# Nanobody side chains against a Jonquetella DUF501 domain

A tyrosine near the end of a strand, just before a short cysteine-serine loop, marks this site on the DUF501 domain-containing protein from Jonquetella. The binder is a 118-residue nanobody. Every structure and outcome here is a prediction from a computed model, unverified by experiment.

Target sequence: MRGPFLGGRSVGSACRRIVEGQMASRRFNERALIGVGSYCSWGYPQVIVCRPLVGARPFPTSFWLTCPWLVKQCGCLESAGGVGQLEAFLADRGAQWRDYQRRYAAFRLSLLLPHQEAFLRRFCRPLWISIAKRGVGGLRTTELPSVKCLHLQVGAWLGMGEHPAQSWLSDSIGPIDCPDRACSRFEENVF

Starting nanobody: QVQLVETGGGLVQAGGSLRLSCATSGFIDNINTSGWYRQAPGKERELVASIAKVGSTTYADSVKGRFTISRDNAKNTISLEMNSLKPDDTAVYYCNIITAYFEPTLNWGQGTQVTVSS

A model of the two together, with the target as the first chain:
């Protein structure tokens, strides 16, 4: 039985097909997909787990939001000023925010195999720093609260199972499952 | 493989209450999503209620306001409190747990019969 941090991780073909459909309108390197961080109530991927490295390139977003309905809800909230509201909510939670960034970076680092880590530390120091020392959205773990987009924060929240702003996220997003099982459209071939 | 055990089913009169419980046969890492489903004779299995890792809940329209799902992470149990039961709620109820980030497992219990008499 494989644990979440053992080598040889893979995602089955059915899961990949769903994620490919969910991500069809966005740039996404499918080779980054190694797991599912959250499933919706319908049983479809909601947040995926991504490799820290795809080839020689860093992929700093460990939890990527893929549910099309949640992506839309995040976009609507951003258009209503949600990024600034979240930053305001976090303004007096700097210590919790910094600790969360460190925990996110630690999770991303745990996805490396030991020989990948050794290679990065020895031969690719800037890349190692990016993977080991940066949190959600690439922010340094010592920086003051800054939010690039709500998609990243919701992805981290659902993937990690917690967030320093989880009460605000829960209240602002509301339901986290679509009402209509929309991802079923990615299960079937079109005739 | 994780084994799930549903308990709490039975015969109850309309308007009554039951509390279903689902326990695991061992420790489960990384419970992601948990839920209750039901299947009436001649019908397809349908979602009744689910609870996400972050605690968000979802209910079928037919049970909203009458049923409550909850999870006790320390005991690895999922419960369904069913109130104001109707004959249409008669079914076998199954719990379901999706686990693990990297090799997700969809596990079903054996089911527990709920029968609501008029």
């Amino acid at each position: 039985m494989r644990g979440p941090f053992l080598g040889g991780r893979s995602v089955g073909s059915a899961c990949r097909r769903i994620v490919e459909g969910q991500m069809a309108s966005r740039r996404f390197n499918e080779r980054a997909l190694i797991g599912v961080g959250s499933y919706c109530s319908w049983g479809y991927p909601q947040v995926i787990v991504c490799r820290p490295l795809v080839g020689a390139r860093p992929f700093p977003t460990s939890f990527w939001l893929t549910c099309p309905w949640l992506v839309k809800q995040c976009g609507c909230l951003e258009s209503a000023g949600g990024v600034g509201q979240l930053e305001a909510f976090l303004a007096d939670r700097g210590a919790q925010w910094r600790d969360y960034q460190r925990r996110y970076a630690a999770f991303r680092l745990s996805l490396l195999l030991p020989h990948q880590e050794a290679f990065l530390r020895r031969f690719c120091r800037p890349l190692w720093i990016s993977i080991a020392k940066r949190g959600v959205g690439g922010l340094r773990t010592t920086e003051l609260p800054s939010v690039k987009c709500l998609h990243l924060q919701v992805g981290a929240w659902l993937g990690m199972g917690e967030h320093p702003a989880q009460s605000w996220l829960s209240d602002s997003i509301g339901p986290i499952d679509c009402p209509d099982r929309a991802c079923s459209r990615f299960e079937e071939n079109v005739f | 493989q994780v084994q799930l055990v549903e308990t709490g089913g039975g015969l109850v009169q309309a308007g009554g209450s039951l509390r279903l419980s689902c326990a695991t046969s061992g420790f489960i890492d990384n419970i992601n999503t948990s839920g209750w489903y039901r299947q009436a004779p001649g019908k397809e299995r349908e979602l009744v209620a689910s609870i996400a890792k972050v605690g968000s809940t979802t209910y079928a329209d037919s049970v909203k306001g009458r049923f409550t799902i909850s999870r006790d992470n320390a005991k690895n149990t999922i419960s369904l409190e069913m109130n104001s039961l109707k004959p249409d709620d008669t079914a076998v109820y199954y719990c379901n747990i999706i686990t693990a980030y990297f090799e997700p497992t969809l596990n079903w219990g054996q089911g527990t019969q709920v029968t609501v008499s008029s």

Numbering runs sequentially along each chain, with no antibody scheme. Each design makes one swap in the best design so far, initially the starting nanobody.

## Design 1: E103Y

Binder E103, in CDR3, has no stable contact with the target. The E103Y variant is probably a weaker binder than the starting design. The model cannot place it reliably, and with no steady interaction to lose, the contacts do not explain the drop.

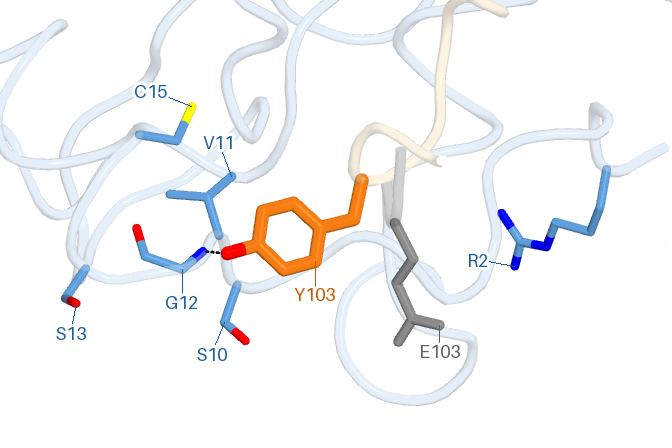
E103Y near target S10, V11 and G12, with the old side chain gray, the new one orange and target residues blue. Here and below, any dashes link polar atoms that lie close in one sampled model; the text goes by what most predictions agree on, which may be fewer bonds.

## Design 2: S50L

Binder S50, in CDR2, just grazes target S41. Once S50L is in the sequence, predicted affinity is much lower. No dependable binding arrangement emerges. A branched leucine may be too large for the space that serine occupies beside this target loop.

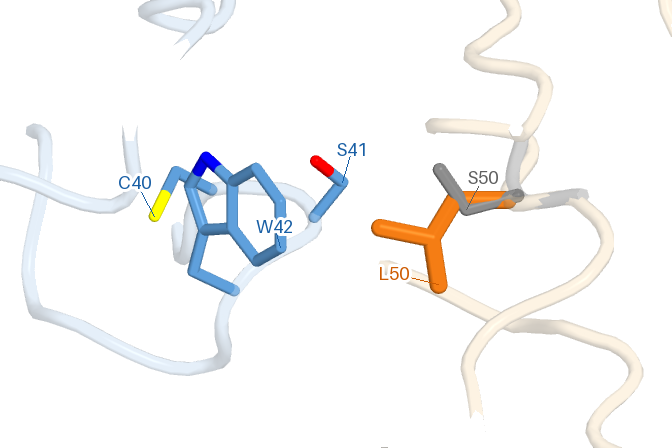
S50L, laid onto the earlier design's pose, with target C40, S41 and W42.

## Design 3: P104Y

Binder P104, in CDR3, rests against target Y39. The P104Y variant loses on predicted affinity, and its position on the target is uncertain. Proline offers a compact nonpolar surface and restricts the backbone, so the swap may cost both fit and loop shape.

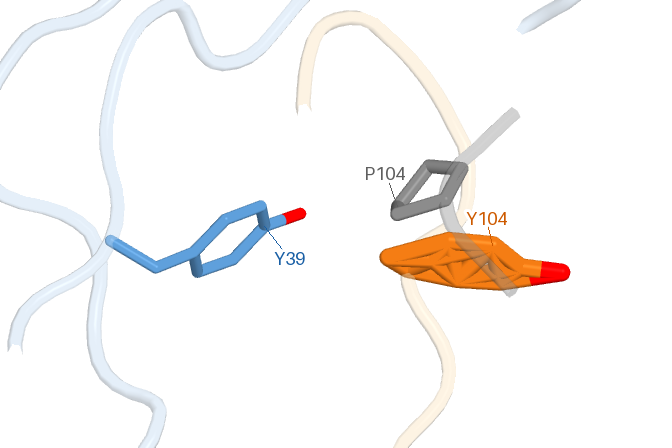
P104Y beside target Y39.

## Design 4: N32Y

Binder N32, in CDR1, lies against target S38 and Y39 and hydrogen-bonds to the Y39 backbone. The computed consequence of N32Y for complex formation is a large loss. The model settles on no clear placement. Asparagine's short amide suits an exposed backbone, and a bulky ring probably cannot reproduce that close polar fit.

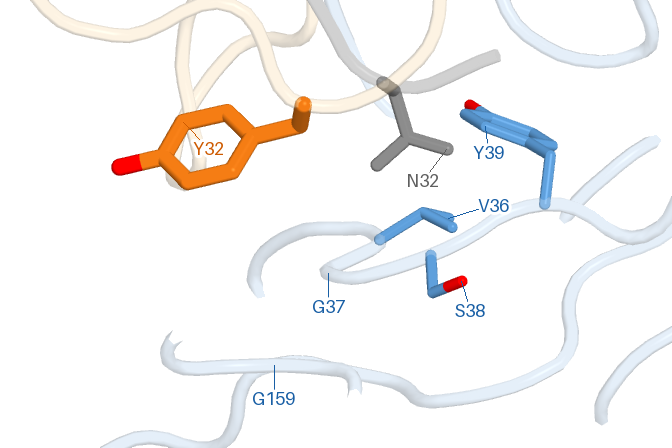
N32Y along target V36 through Y39.

## Design 5: Y101F

Binder Y101, in CDR3, touches target P4 and forms a backbone-to-backbone hydrogen bond with target V36. The model suggests that Y101F leaves recognition about unchanged. F101 keeps the backbone bond and nestles against target V49 and F107, while binder S50 gains a hydrogen bond to target S41. The hydroxyl seems dispensable in this design, but the swap brings no clear advantage and Y101 stays.

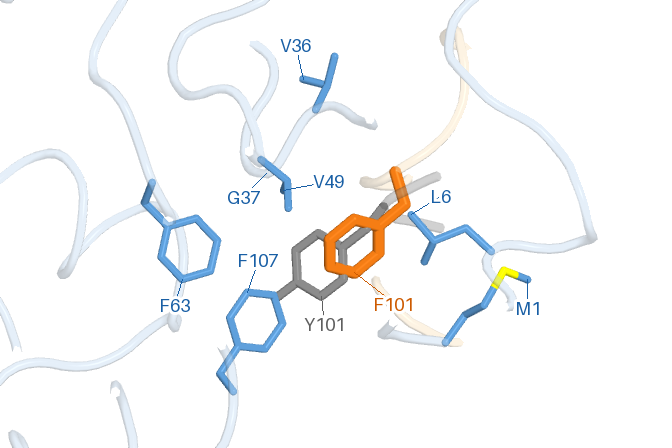
Y101F among target V36, V49, F63 and F107.

## Design 6: N32E

This swap returns to binder N32, which contacts target S38 and bonds to the Y39 backbone. Predicted binding after N32E is far weaker, with no trustworthy model of the complex. Glutamate is longer and charged, and cannot donate a side-chain hydrogen bond. Together with N32Y, this suggests that the position needs asparagine's size and bonding pattern.

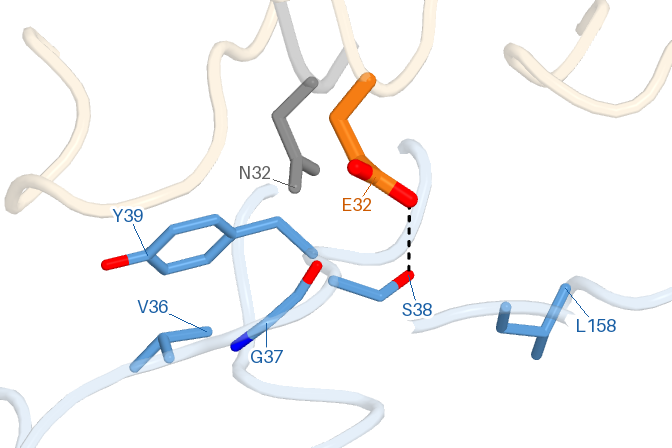
N32E near target G37, S38, Y39 and L158.

## Design 7: P104V

Binder P104, the CDR3 neighbor of target Y39, now becomes valine. The P104V variant is probably the weaker binder, and how it would sit on the target is unresolved. Since a small nonpolar residue and a large aromatic one both fall short, proline's particular shape or rigidity likely matters. The starting nanobody remains the best design so far.

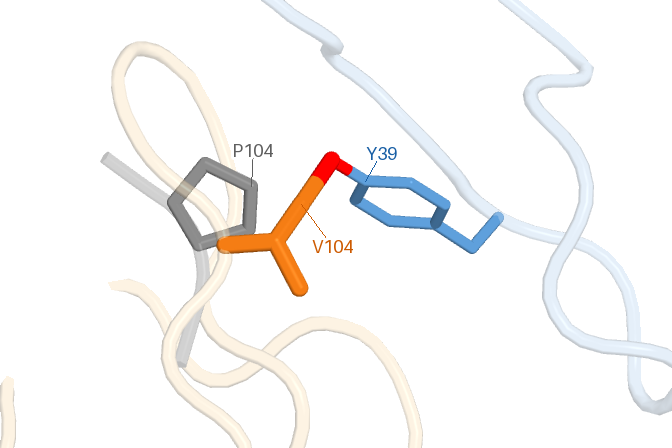
P104V beside target Y39.

## Design 8: S56Q

Binder S56, in CDR2, touches target I176. With S56Q in place, affinity is expected to be higher. Q56 hydrogen-bonds to the backbone of target G174 and I176 and lies along P175 and I176. The longer amide side chain probably reaches loop backbone groups that serine cannot. The whole binder also shifts, and its F102 loses contact with target P4 and R9, so the effect may extend beyond this loop. S56Q is carried forward.

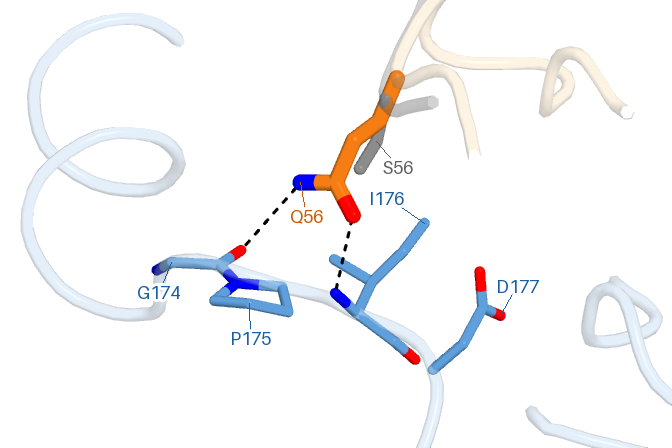
S56Q beside target G174, P175, I176 and D177.

## Design 9: I98R

Binder I98, at the base of CDR3, leans on target Y39. Against the best design so far, the I98R variant wins on predicted affinity. R98 keeps the Y39 contact and extends to target G43. No salt bridge appears, so the likely benefit is reach, with a long side chain covering more surface around the tyrosine. I98R joins S56Q.

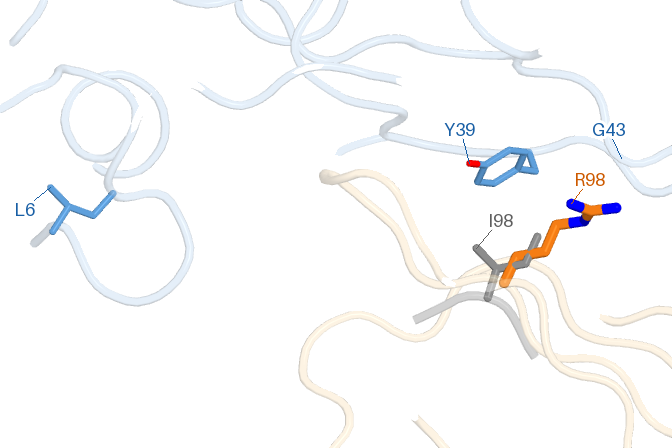
I98R with target L6, Y39 and G43.

## Design 10: E103D

In the S56Q+I98R design, binder E103 hydrogen-bonds to the backbone of target G12. E103D makes little difference to modelled complex formation. The shorter D103 lacks that bond and only brushes target R9 and S10, which suggests the bond contributes little. E103 stays.

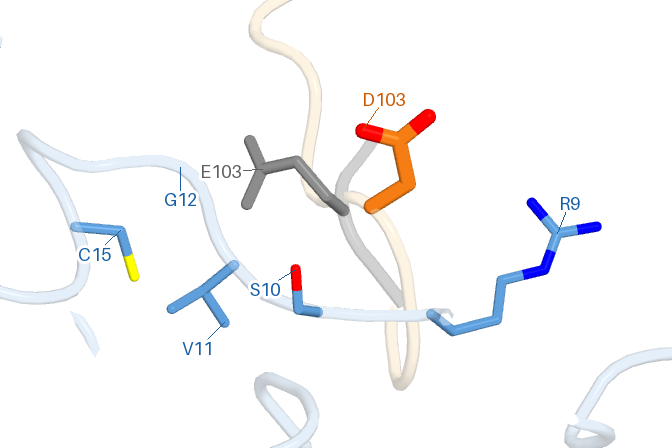
E103D near target R9, S10, V11 and G12.

## Design 11: F102M

Binder F102, in CDR3, now sits against target R9 and I34. The model suggests that F102M has little effect on recognition. M102 gives up those contacts and instead hydrogen-bonds through its backbone to target Y39. The changes may offset each other, and the ring does not appear essential. F102 is retained.

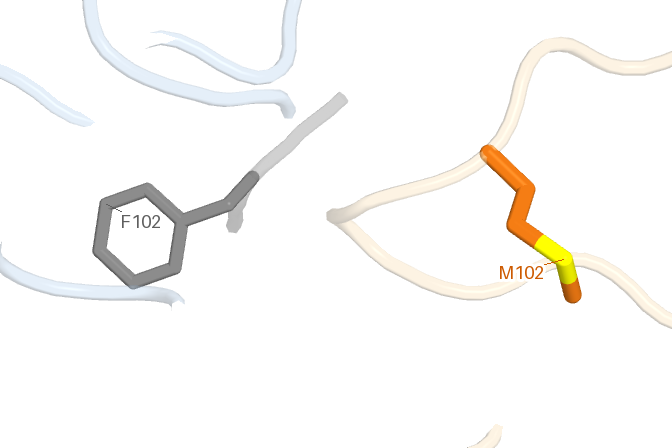
F102M, with the old binder laid onto the new pose and no target residue close enough to be drawn.

## Design 12: T33R

Binder T33, in CDR1, touches target Y39 and hydrogen-bonds to its backbone. Binding after T33R is predicted to be stronger. R33 preserves both interactions, stretches past target C40 and S41, and forms a salt bridge with target D177. That charge pairing and the added surface probably outweigh what is lost elsewhere: binder N32 no longer rests on target Y39, and binder K53 drops a hydrogen bond to the target G159 backbone. The best design so far becomes T33R+S56Q+I98R.

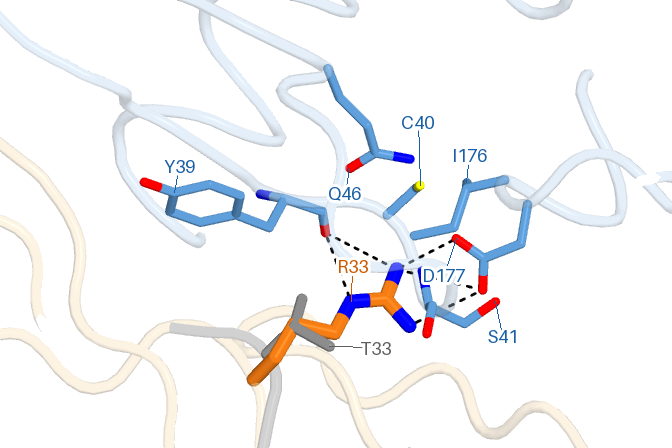
T33R among target Y39, C40, S41 and D177.

## Design 13: Y101S

Binder Y101 now fits against target G37, V49 and F63, pairs backbones with V36, and hydrogen-bonds to the G159 backbone. The Y101S variant is probably a weaker binder than the best design so far. S101 makes only glancing contact with target P4, F5, G35 and V36, and both hydrogen bonds disappear. Serine is likely too small to fill this largely hydrophobic patch and steady the backbone pairing.

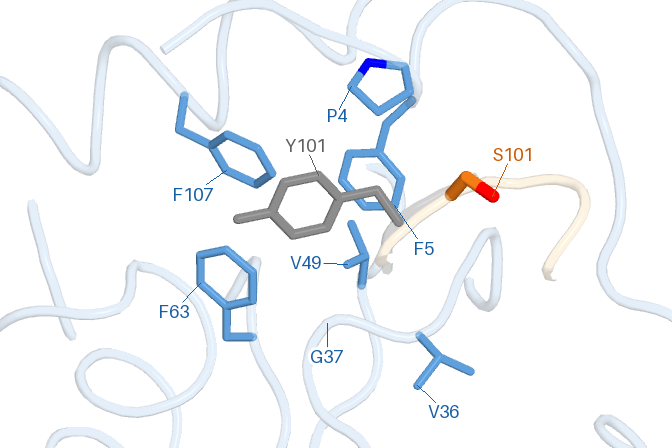
Y101S with target P4, V36, V49 and F63.

## Design 14: E103Q

In the best design so far, binder E103 only skims target G8. Once E103Q is in the sequence, predicted affinity is about the same. Q103 has no persistent partner on the target, so the negative charge seems unimportant. E103 is kept.

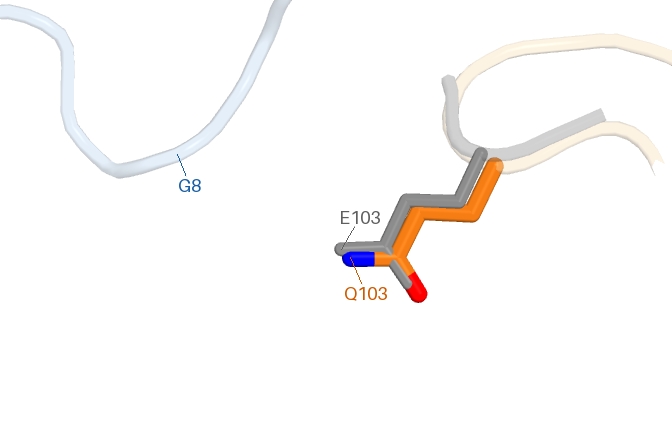
E103Q near target G8.

## Design 15: Y101L

Leucine replaces binder Y101, which contacts target G37, V49 and F63 and bonds to the backbone of V36 and G159. The Y101L variant loses on predicted affinity. L101 keeps the V36 backbone bond but none of the other contacts. Given that phenylalanine tied earlier while serine and leucine fall behind, a broad aromatic ring probably matters more than hydrophobicity alone.

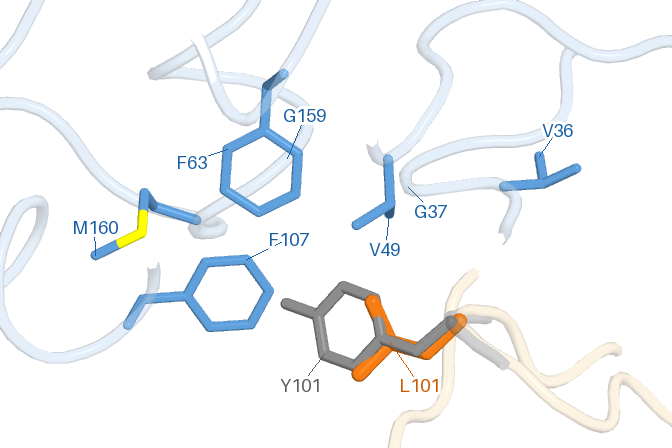
Y101L among target V36, V49, F63 and G159.

## What this target wants from a binder

The best design overall is T33R+S56Q+I98R. It is predicted to bind far better than the starting nanobody, and its interface is modelled with confidence.

Final nanobody: QVQLVETGGGLVQAGGSLRLSCATSGFIDNINRSGWYRQAPGKERELVASIAKVGQTTYADSVKGRFTISRDNAKNTISLEMNSLKPDDTAVYYCNIRTAYFEPTLNWGQGTQVTVSS

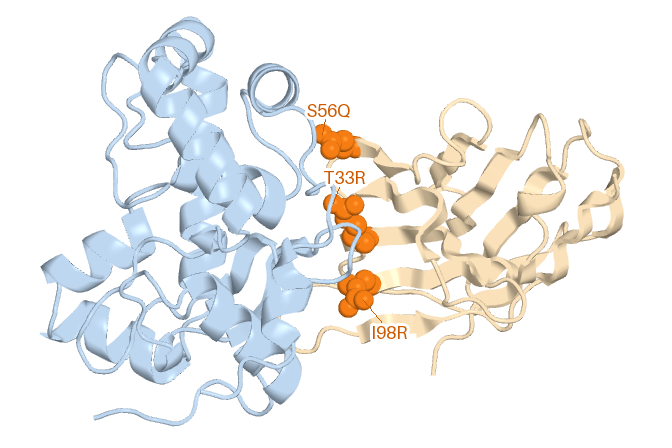
The whole final complex, with the target pale blue, the binder pale orange and the side chains of T33R+S56Q+I98R as orange spheres.

The predictions favor a binder that surrounds target Y39 and hydrogen-bonds to the nearby backbone. On the binder, this means asparagine at 32 for a close polar fit, proline at 104 against the tyrosine, and a long arginine at 98. An aromatic ring at 101 covers the hydrophobic patch around target V49 while its backbone pairs with target V36.

They also favor reaching the target loop from G174 to D177, with binder Q56 bonding to its backbone and binder R33 pairing with the D177 charge. Binder T58 also bonds to D177, and binder V54 meets target W157 and L158, though neither position was varied.

Binder position 102 accepts methionine, and 103 accepts aspartate or glutamine but not tyrosine. The predictions argue most strongly against tyrosine or glutamate at 32 and leucine in place of the small S50. They also disfavor tyrosine or valine at 104 and removing the ring at 101.